Researcher: An arginine on a loop of the target, a DUF433 domain-containing protein from Halobacteriales, meets two heavy-chain loops of our antibody Fv.

Target: MTQIVSTEGTLGGEPRIDGRRIGVLHIAARVIDKGEHPEDVAADYELDLAAVHHALAYYYDHPDEMQEWREKKHQAAQRAHERQLDPEKFRQHA

Starting design: VH: QVQLQQSGPRLVRPSQTLSLTCAISGDSISSEDDAWSWIRQSPSRGLEWLGRTYYFKKWQNDYAVSVKSRITVNPDTSRNQFTLQLNSVTPEDTALYYCARANEYVTDFPFFVFFYWGQGTLVTVSS VL: QSALTQPASVSGSPGQSITISCTGTSSDVRRFDYVNWYQQHPDKAPKVLLYEVSIRLSGVSSRFSGSKSGNTASLTISGLQAEDQADYHCSSYANIGELVFGGGTKLTVL

Modelled complex:
């Protein structure tokens, strides 16, 4: 049975498919935001279609949590970008 | 505060093994948020992703089809570094080699965004 | 084949707009929702400009924008400046666990 789990230190604690490093928001981004068919996403990730639908159900059941995670992921990407701007400055300030 | 520092020889003879090391500071190689890649660049092929290693329950690897028969990417957790070994090199393997870190939310698929790169190591394969 | 085709070179004058294309041969147009763009100045590692077609990081000028249509993703640079002179690389996935880059485009600012 597919479960949605959260583990501190795995994907930063983000809700994910049990047994995989595939988050609810990764699946939601493809199906909901990009309009990909769930069966195509399942094939790409080598997941059962049921697992994809469990992730989507979690997404819809937890809108506030999903919004918080979207913001956290965006901020993490921005911080990584800031470190790219000056490798020499990065070495000095790291 | 993550930095990637590369080391390794700059000249390798044909048929030998190319070996490079990427040392990581500021974070653990065993982070389950990350994957650690090797990418090379040459005038004829541009940028070319070679492979990665990452930790989830055990160490995992993915390799580009073009090199998968010759490549090994190994973690060294005690030194917080990872290595590239490319066997049986030819002059076609002459390139600038980079290590890179992706902050991974999906390690198996397609959100490879490389925010962190090493300084690059130019490796010449010639007799 | 999972090759991504970019023009070898593009040029423009300061103040102009230019577009760099990244074209696949794929029948699966959805993978062009995952195109990333990297800028690379001489003797430096690439750095991310855009990811997932059009997402610009907060430190990247709004002069850089991205789009896609069918099998082609495009990077547009408006208000061209001298420091924009660099190599530009697109990337996307080839299959599960494999990423591909385009051949790269040298932008010259005249």
């Amino acid at each position: 049975m597919t479960q949605i789990v959260s583990t501190e230190g795995t994907l930063g604690g983000e809700p994910r498919i049990d047994g995989r490093r595939i988050g609810v928001l990764h699946i939601a981004a493809r199906v909901i935001d990009k309009g990909e068919h769930p069966e195509d996403v399942a094939a790409d990730y080598e997941l059962d279609l049921a697992a994809v639908h469990h992730a989507l159900a979690y997404y819809y059941d937890h809108p506030d949590e999903m919004q918080e995670w979207r913001e956290k992921k965006h901020q993490a990407a921005q911080r990584a970008h800031e470190r790219q701007l000056d490798p020499e400055k990065f070495r000095q300030h790291a | 505060q993550v930095q990637l520092q590369q080391s390794g020889p700059r000249l390798v003879r044909p048929s030998q093994t190319l070996s490079l090391t990427c040392a990581i500071s500021g974070d653990s190689i065993s982070s389950e948020d990350d994957a650690w890649s090797w990418i090379r660049q040459s005038p004829s092929r541009g940028l070319e992703w070679l492979g990665r290693t990452y930790y989830f329950k055990k160490w995992q690897n993915d390799y580009a089809v073009s090199v998968k028969s010759r490549i090994t990417v190994n973690p060294d957790t005690s030194r917080n570094q990872f290595t590239l070994q490319l066997n049986s090199v030819t002059p076609e393997d002459t390139a600038l080699y980079y290590c890179a870190r992706a902050n991974e939310y999906v390690t198996d698929f397609p959100f490879f965004v490389f925010f962190y790169w090493g300084q690059g190591t130019l490796v010449t394969v010639s007799s | 084949q999972s090759a991504l085709t970019q023009p070898a070179s593009v040029s423009g004058s300061p103040g102009q707009s230019i577009t760099i294309s990244c074209t696949g041969t794929s029948s699966d147009v959805r993978r062009f929702d995952y195109v990333n763009w990297y800028q690379q100045h001489p003797d430096k590692a690439p750095k991310v400009l855009l990811y997932e077609v059009s997402i610009r990081l907060s430190g990247v000028s709004s002069r850089f924008s991205g789009s896609k249509s069918g099998n082609t993703a495009s990077l547009t640079i408006s208000g061209l400046q001298a420091e924009d002179q660099a190599d530009y690389h697109c990337s996307s996935y080839a299959n599960i666990g494999e990423l591909v880059f385009g051949g790269g485009t040298k932008l010259t600012v005249l």

Modeller: That is target R21. HC and LC mark the binder's heavy and light chains, and numbering is sequential along each chain. All structures and binding effects here come from prediction, not laboratory measurement.

Researcher: The first step is F to R at HC position 109, in CDR-H3, which rests against target R30 and Y45. True or false: it strengthens binding.

Modeller: False; predicted binding gets far weaker, and no reliable pose emerges. Arginine probably sacrifices aromatic packing and brings positive charge near target R30.

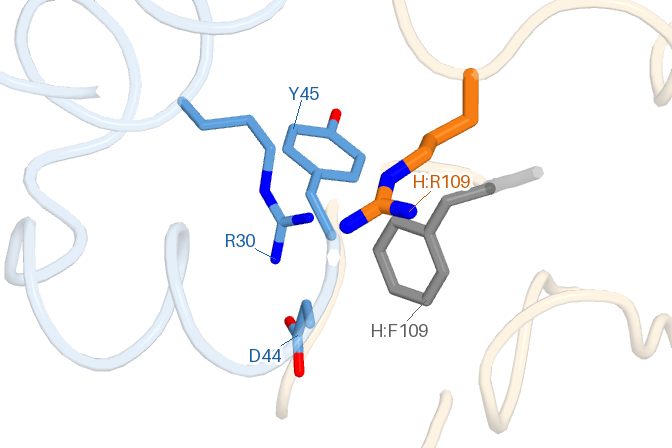
F to R at HC position 109, overlaid on the earlier pose, with the old side chain gray, the new orange, and target R30, D44 and Y45 blue. In every panel, a dashed line is a polar contact in that particular model; the text counts only contacts that most of the models share.

Researcher: LC D33, in CDR-L1, touches target K34 and lies near the like-charged E36. Does D to N at LC position 33 bind more tightly?

Modeller: No, less tightly in the prediction, with the pose uncertain. Attraction to target K34 may matter more than repulsion from E36.

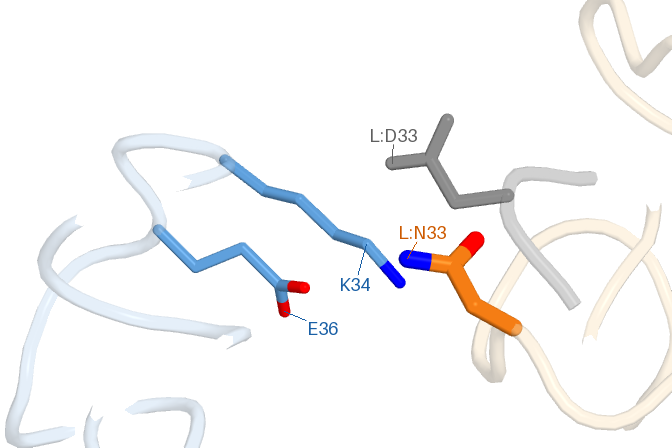
D to N at LC position 33, with target K34 and E36.

Researcher: Verdict on Y to V at HC position 105 plus F to I at HC position 109? The tyrosine contacts target L11 and K73, the phenylalanine target R30 and Y45.

Modeller: Detrimental, as computed. The new contacts are unresolved. Smaller branched side chains may not replace the rings' broad surfaces, though neither mutation can be blamed alone.

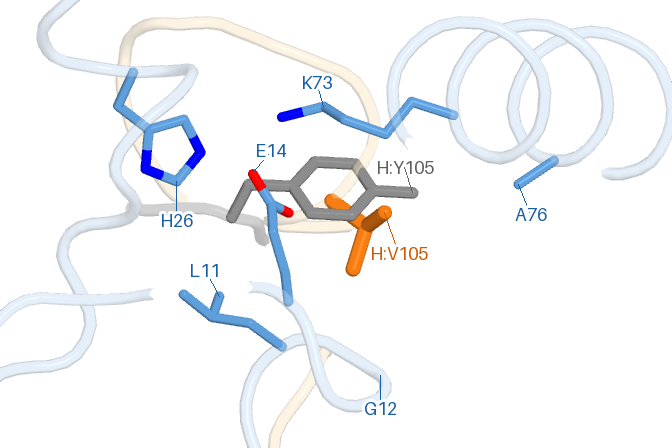
Y to V at HC position 105, near target L11, H26 and K73.

Researcher: HC F56, in CDR-H2, lies against target T10, G19, R20 and R21. True or false: F to Q at position 56 strengthens binding.

Modeller: False; modelled binding is much weaker, without a dependable pose. Flexible, polar glutamine probably covers these loops less well than a flat ring.

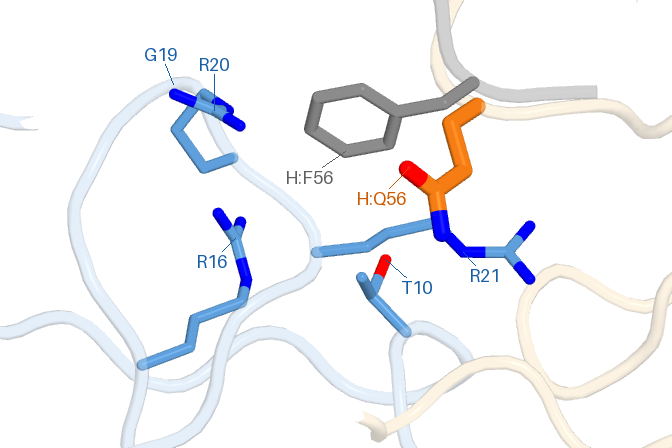
F to Q at HC position 56, overlaid on the earlier pose beside target T10, G19, R20 and R21.

Researcher: Take F to W at that position, with D to V at HC position 34, whose backbone hydrogen-bonds to target R21. Does this bind more tightly than the working design?

Modeller: No, far less tightly by prediction, and its placement is unclear. Tryptophan may be too bulky, or valine may distort CDR-H1.

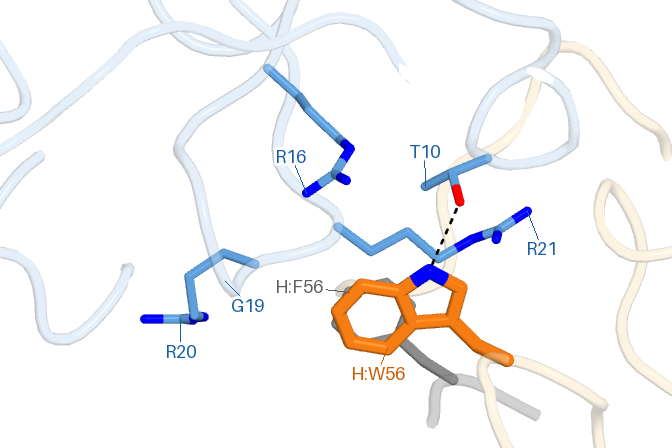
F to W at HC position 56, with target T10, R16, R20 and R21.

Researcher: Verdict on E to M at HC position 104 with D to H at LC position 33? The glutamate only grazes target L11 and R21; the aspartate touches target K34.

Modeller: Neutral in the prediction, so neither is kept. Methionine meets target R21, histidine meets target K34 and E36, and HC D33 gains a salt bridge to target R21. However, CDR-H1 loses packing against target T10 and hydrogen bonds to G12 and R21. Gains and losses may cancel, and LC position 33 apparently can do without an acid in this combination.

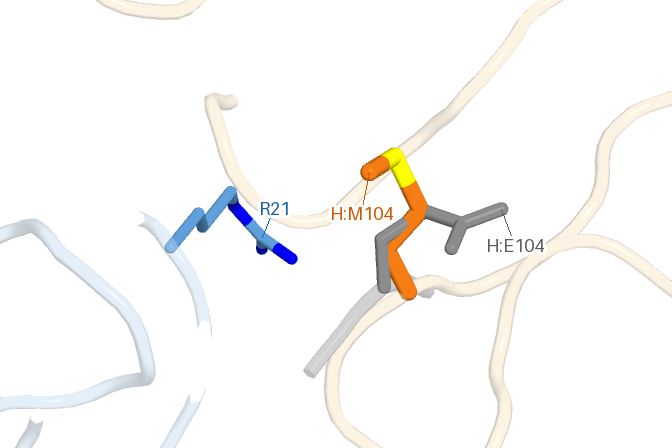
E to M at HC position 104, with target R21.

Researcher: True or false: E to S at the same lightly engaged HC position 104, plus F to H at HC position 111, which has no consistent target contact, strengthens binding.

Modeller: False; binding is expected to weaken. No trustworthy pose results, and the old contacts do not explain the loss.

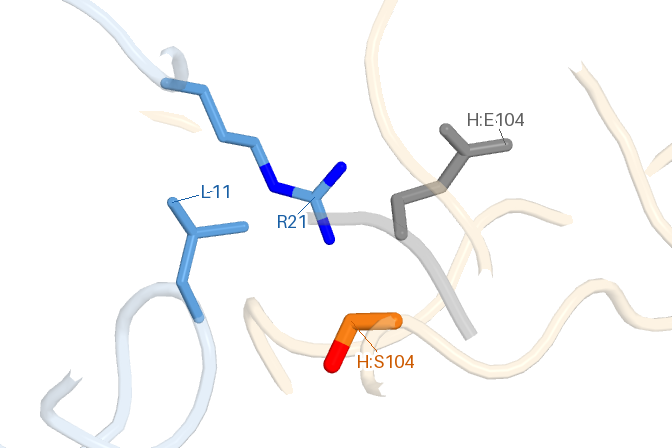
E to S at HC position 104, with target L11 and R21.

Researcher: Does F to Y at HC position 56, the ring against target T10 and G19 to R21, tighten binding?

Modeller: No, predicted binding is looser and the pose unsettled, though the loss is smaller than with glutamine. Keeping the ring probably helps, while the added hydroxyl may be hard to accommodate.

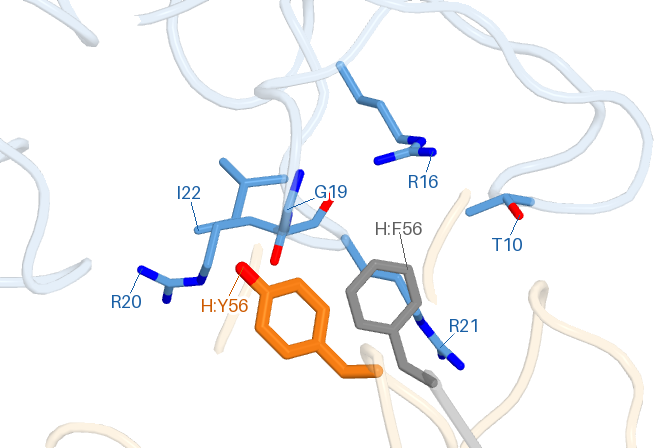
F to Y at HC position 56, overlaid on the earlier pose beside target T10, R20, R21 and I22.

Researcher: LC Y34 hydrogen-bonds to target R30 and E36 and leans on that arginine. Verdict on Y to E at LC position 34?

Modeller: Strongly detrimental, as modelled, with no clear placement. Glutamate removes the ring and may repel target E36.

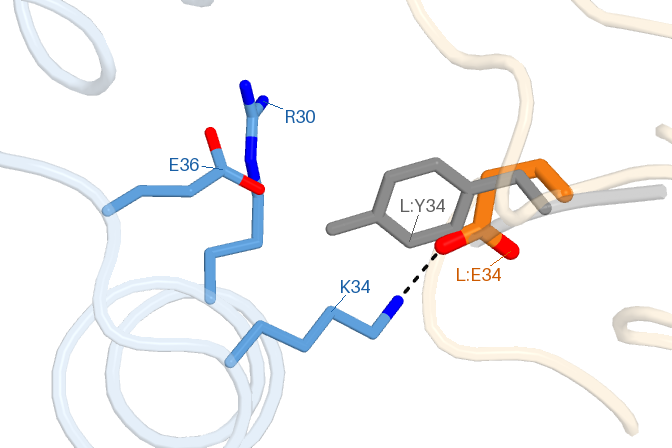
Y to E at LC position 34, with target R30, K34 and E36.

Researcher: HC Y105 touches target L11 and K73, and HC F115 touches target A80. True or false: Y to L at position 105 with F to H at position 115 improves binding.

Modeller: False; computed binding weakens, and the new contacts are uncertain. Leucine may cover too little surface, or histidine may be too polar for the alanine.

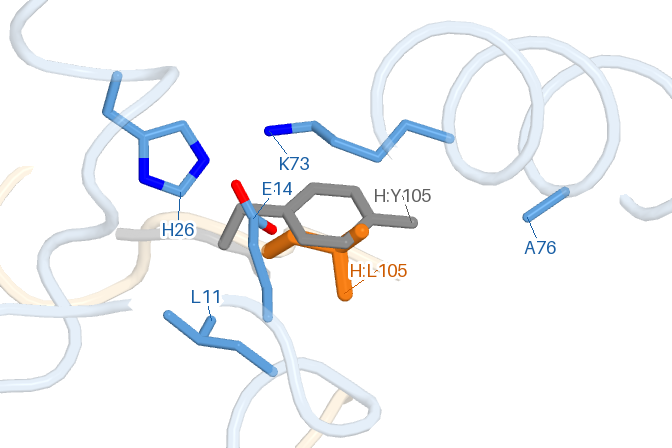
Y to L at HC position 105, near target L11, K73 and A76.

Researcher: LC L57, in CDR-L2, sits against target A77 and H81. Does L to K at position 57 give a tighter binder?

Modeller: No, a far weaker one by prediction, lacking a reliable pose. This helix face probably prefers a nonpolar partner to a charge.

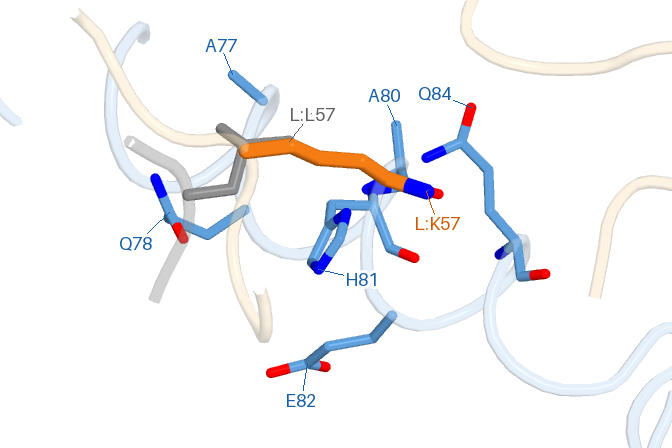
L to K at LC position 57, overlaid on the earlier pose beside target A77, Q78 and H81.

Researcher: Verdict on G to R at LC position 97, in CDR-L3, where glycine makes no lasting target contact?

Modeller: Beneficial in the prediction, so it enters the working design. Arginine forms a salt bridge with target E46, which likely outweighs a lost hydrogen bond between the LC V48 backbone and target Q84.

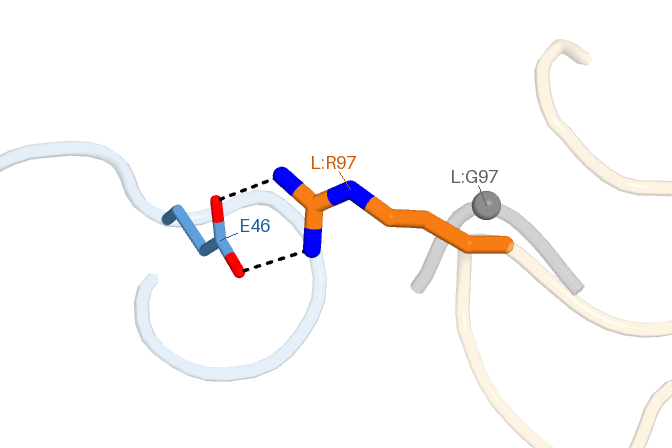
G to R at LC position 97, with target E46.

Researcher: HC E104 now brushes target L11, R21, H26 and K73, while HC V106 contacts target A76 and A77. True or false: E to Y at position 104 with V to E at position 106 strengthens binding.

Modeller: True, predicted binding improves, and both carry forward. Tyrosine lies against target L11 and K73 and hydrogen-bonds to the L11 backbone. Glutamate hydrogen-bonds to target H74 and touches A77. HC F111 gains contact with target L11, although backbone hydrogen bonds to target H26 and Q78 disappear elsewhere. Fuller packing may explain the gain, but the credit belongs to the pair.

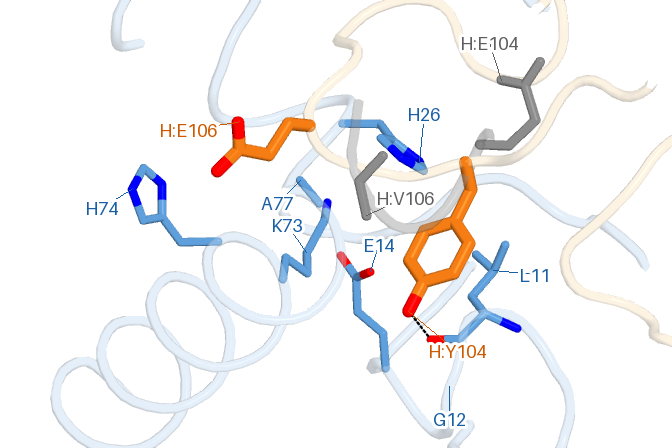
E to Y at HC position 104 and V to E at HC position 106, with target L11, K73, H74 and A77.

Researcher: HC D108 touches target A29, forms a salt bridge with K34 and hydrogen-bonds through its backbone to Y45. Does D to S at position 108 bind more tightly than the working design?

Modeller: Yes, more tightly as modelled, and it is kept. Serine gives up the salt bridge, retains the backbone bond and touches target R30, while LC S58 gains a hydrogen bond to target Q78. A small neutral residue may let the loop settle better.

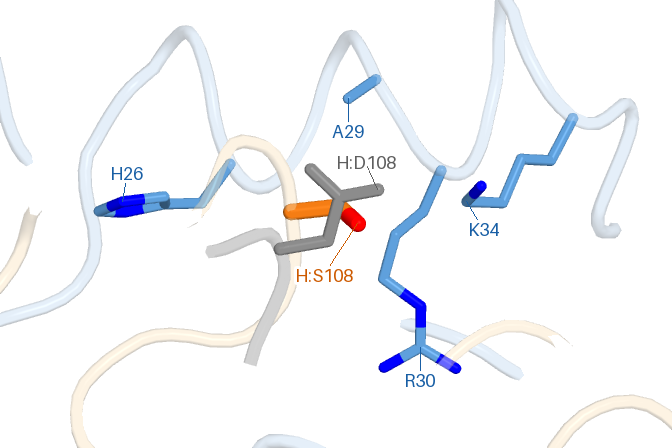
D to S at HC position 108, with target H26, A29, R30 and K34.

Researcher: Verdict on F to P at HC position 111, whose ring now rests on target L11 and R21?

Modeller: Severely detrimental, by prediction. Proline holds no stable contact, and HC F56, Y104 and Y105 lose packing with target R16, K73 and A77, respectively. Removing the ring and constraining the backbone probably shifts CDR-H3.

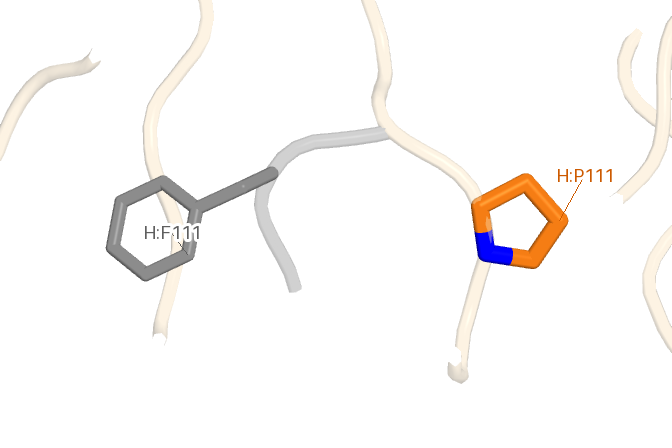
F to P at HC position 111, with the old binder overlaid on the new pose and no target residue near enough to draw.

Researcher: True or false: replacing that same ring by F to K at HC position 111 strengthens binding.

Modeller: False; computed binding drops sharply. Lysine merely skims target E46, and CDR-H1 loses contacts with target T10, L11 and R21. Since flexible lysine also fares badly, the missing ring is the likely common cause.

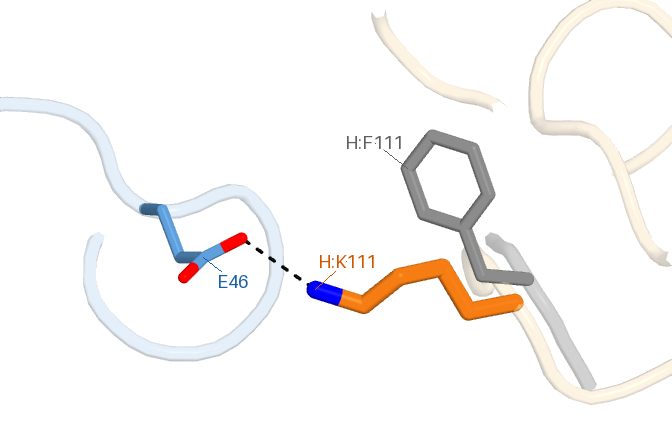
F to K at HC position 111, with the old binder overlaid on the new pose and target E46.

Researcher: Which design ranks best overall?

Modeller: The one carrying LC R97 and HC Y104, E106 and S108. It is predicted to bind far better than the start, with a confidently modelled interface.

Its sequence: VH: QVQLQQSGPRLVRPSQTLSLTCAISGDSISSEDDAWSWIRQSPSRGLEWLGRTYYFKKWQNDYAVSVKSRITVNPDTSRNQFTLQLNSVTPEDTALYYCARANYYETSFPFFVFFYWGQGTLVTVSS VL: QSALTQPASVSGSPGQSITISCTGTSSDVRRFDYVNWYQQHPDKAPKVLLYEVSIRLSGVSSRFSGSKSGNTASLTISGLQAEDQADYHCSSYANIRELVFGGGTKLTVL

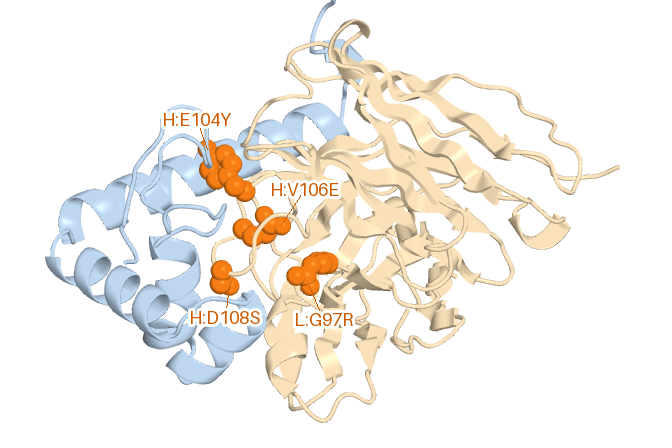
The whole final complex, target pale blue and binder pale orange, with side chains that differ from the start as orange spheres.

Researcher: What does this target want from a binder?

Modeller: The predictions favor aromatic rings around the target loops bearing L11 and R21: phenylalanine at HC 56 and 111, supported by CDR-H1 hydrogen bonds, and tyrosine at HC 104, assessed only together with HC E106. Along the helices, they favor HC F109 against target Y45, LC Y34 against target R30 and E36, and nonpolar LC L57 against target A77 and H81. Small, neutral serine suits HC 108, and arginine at LC 97 pairs with target E46.

They disfavor charged replacements at HC 109 and 111 or LC 34 and 57, proline at HC 111, asparagine at LC 33, and even an added hydroxyl at HC 56. Keeping HC Y105 and F115 also looks preferable, though that evidence comes only from paired mutations.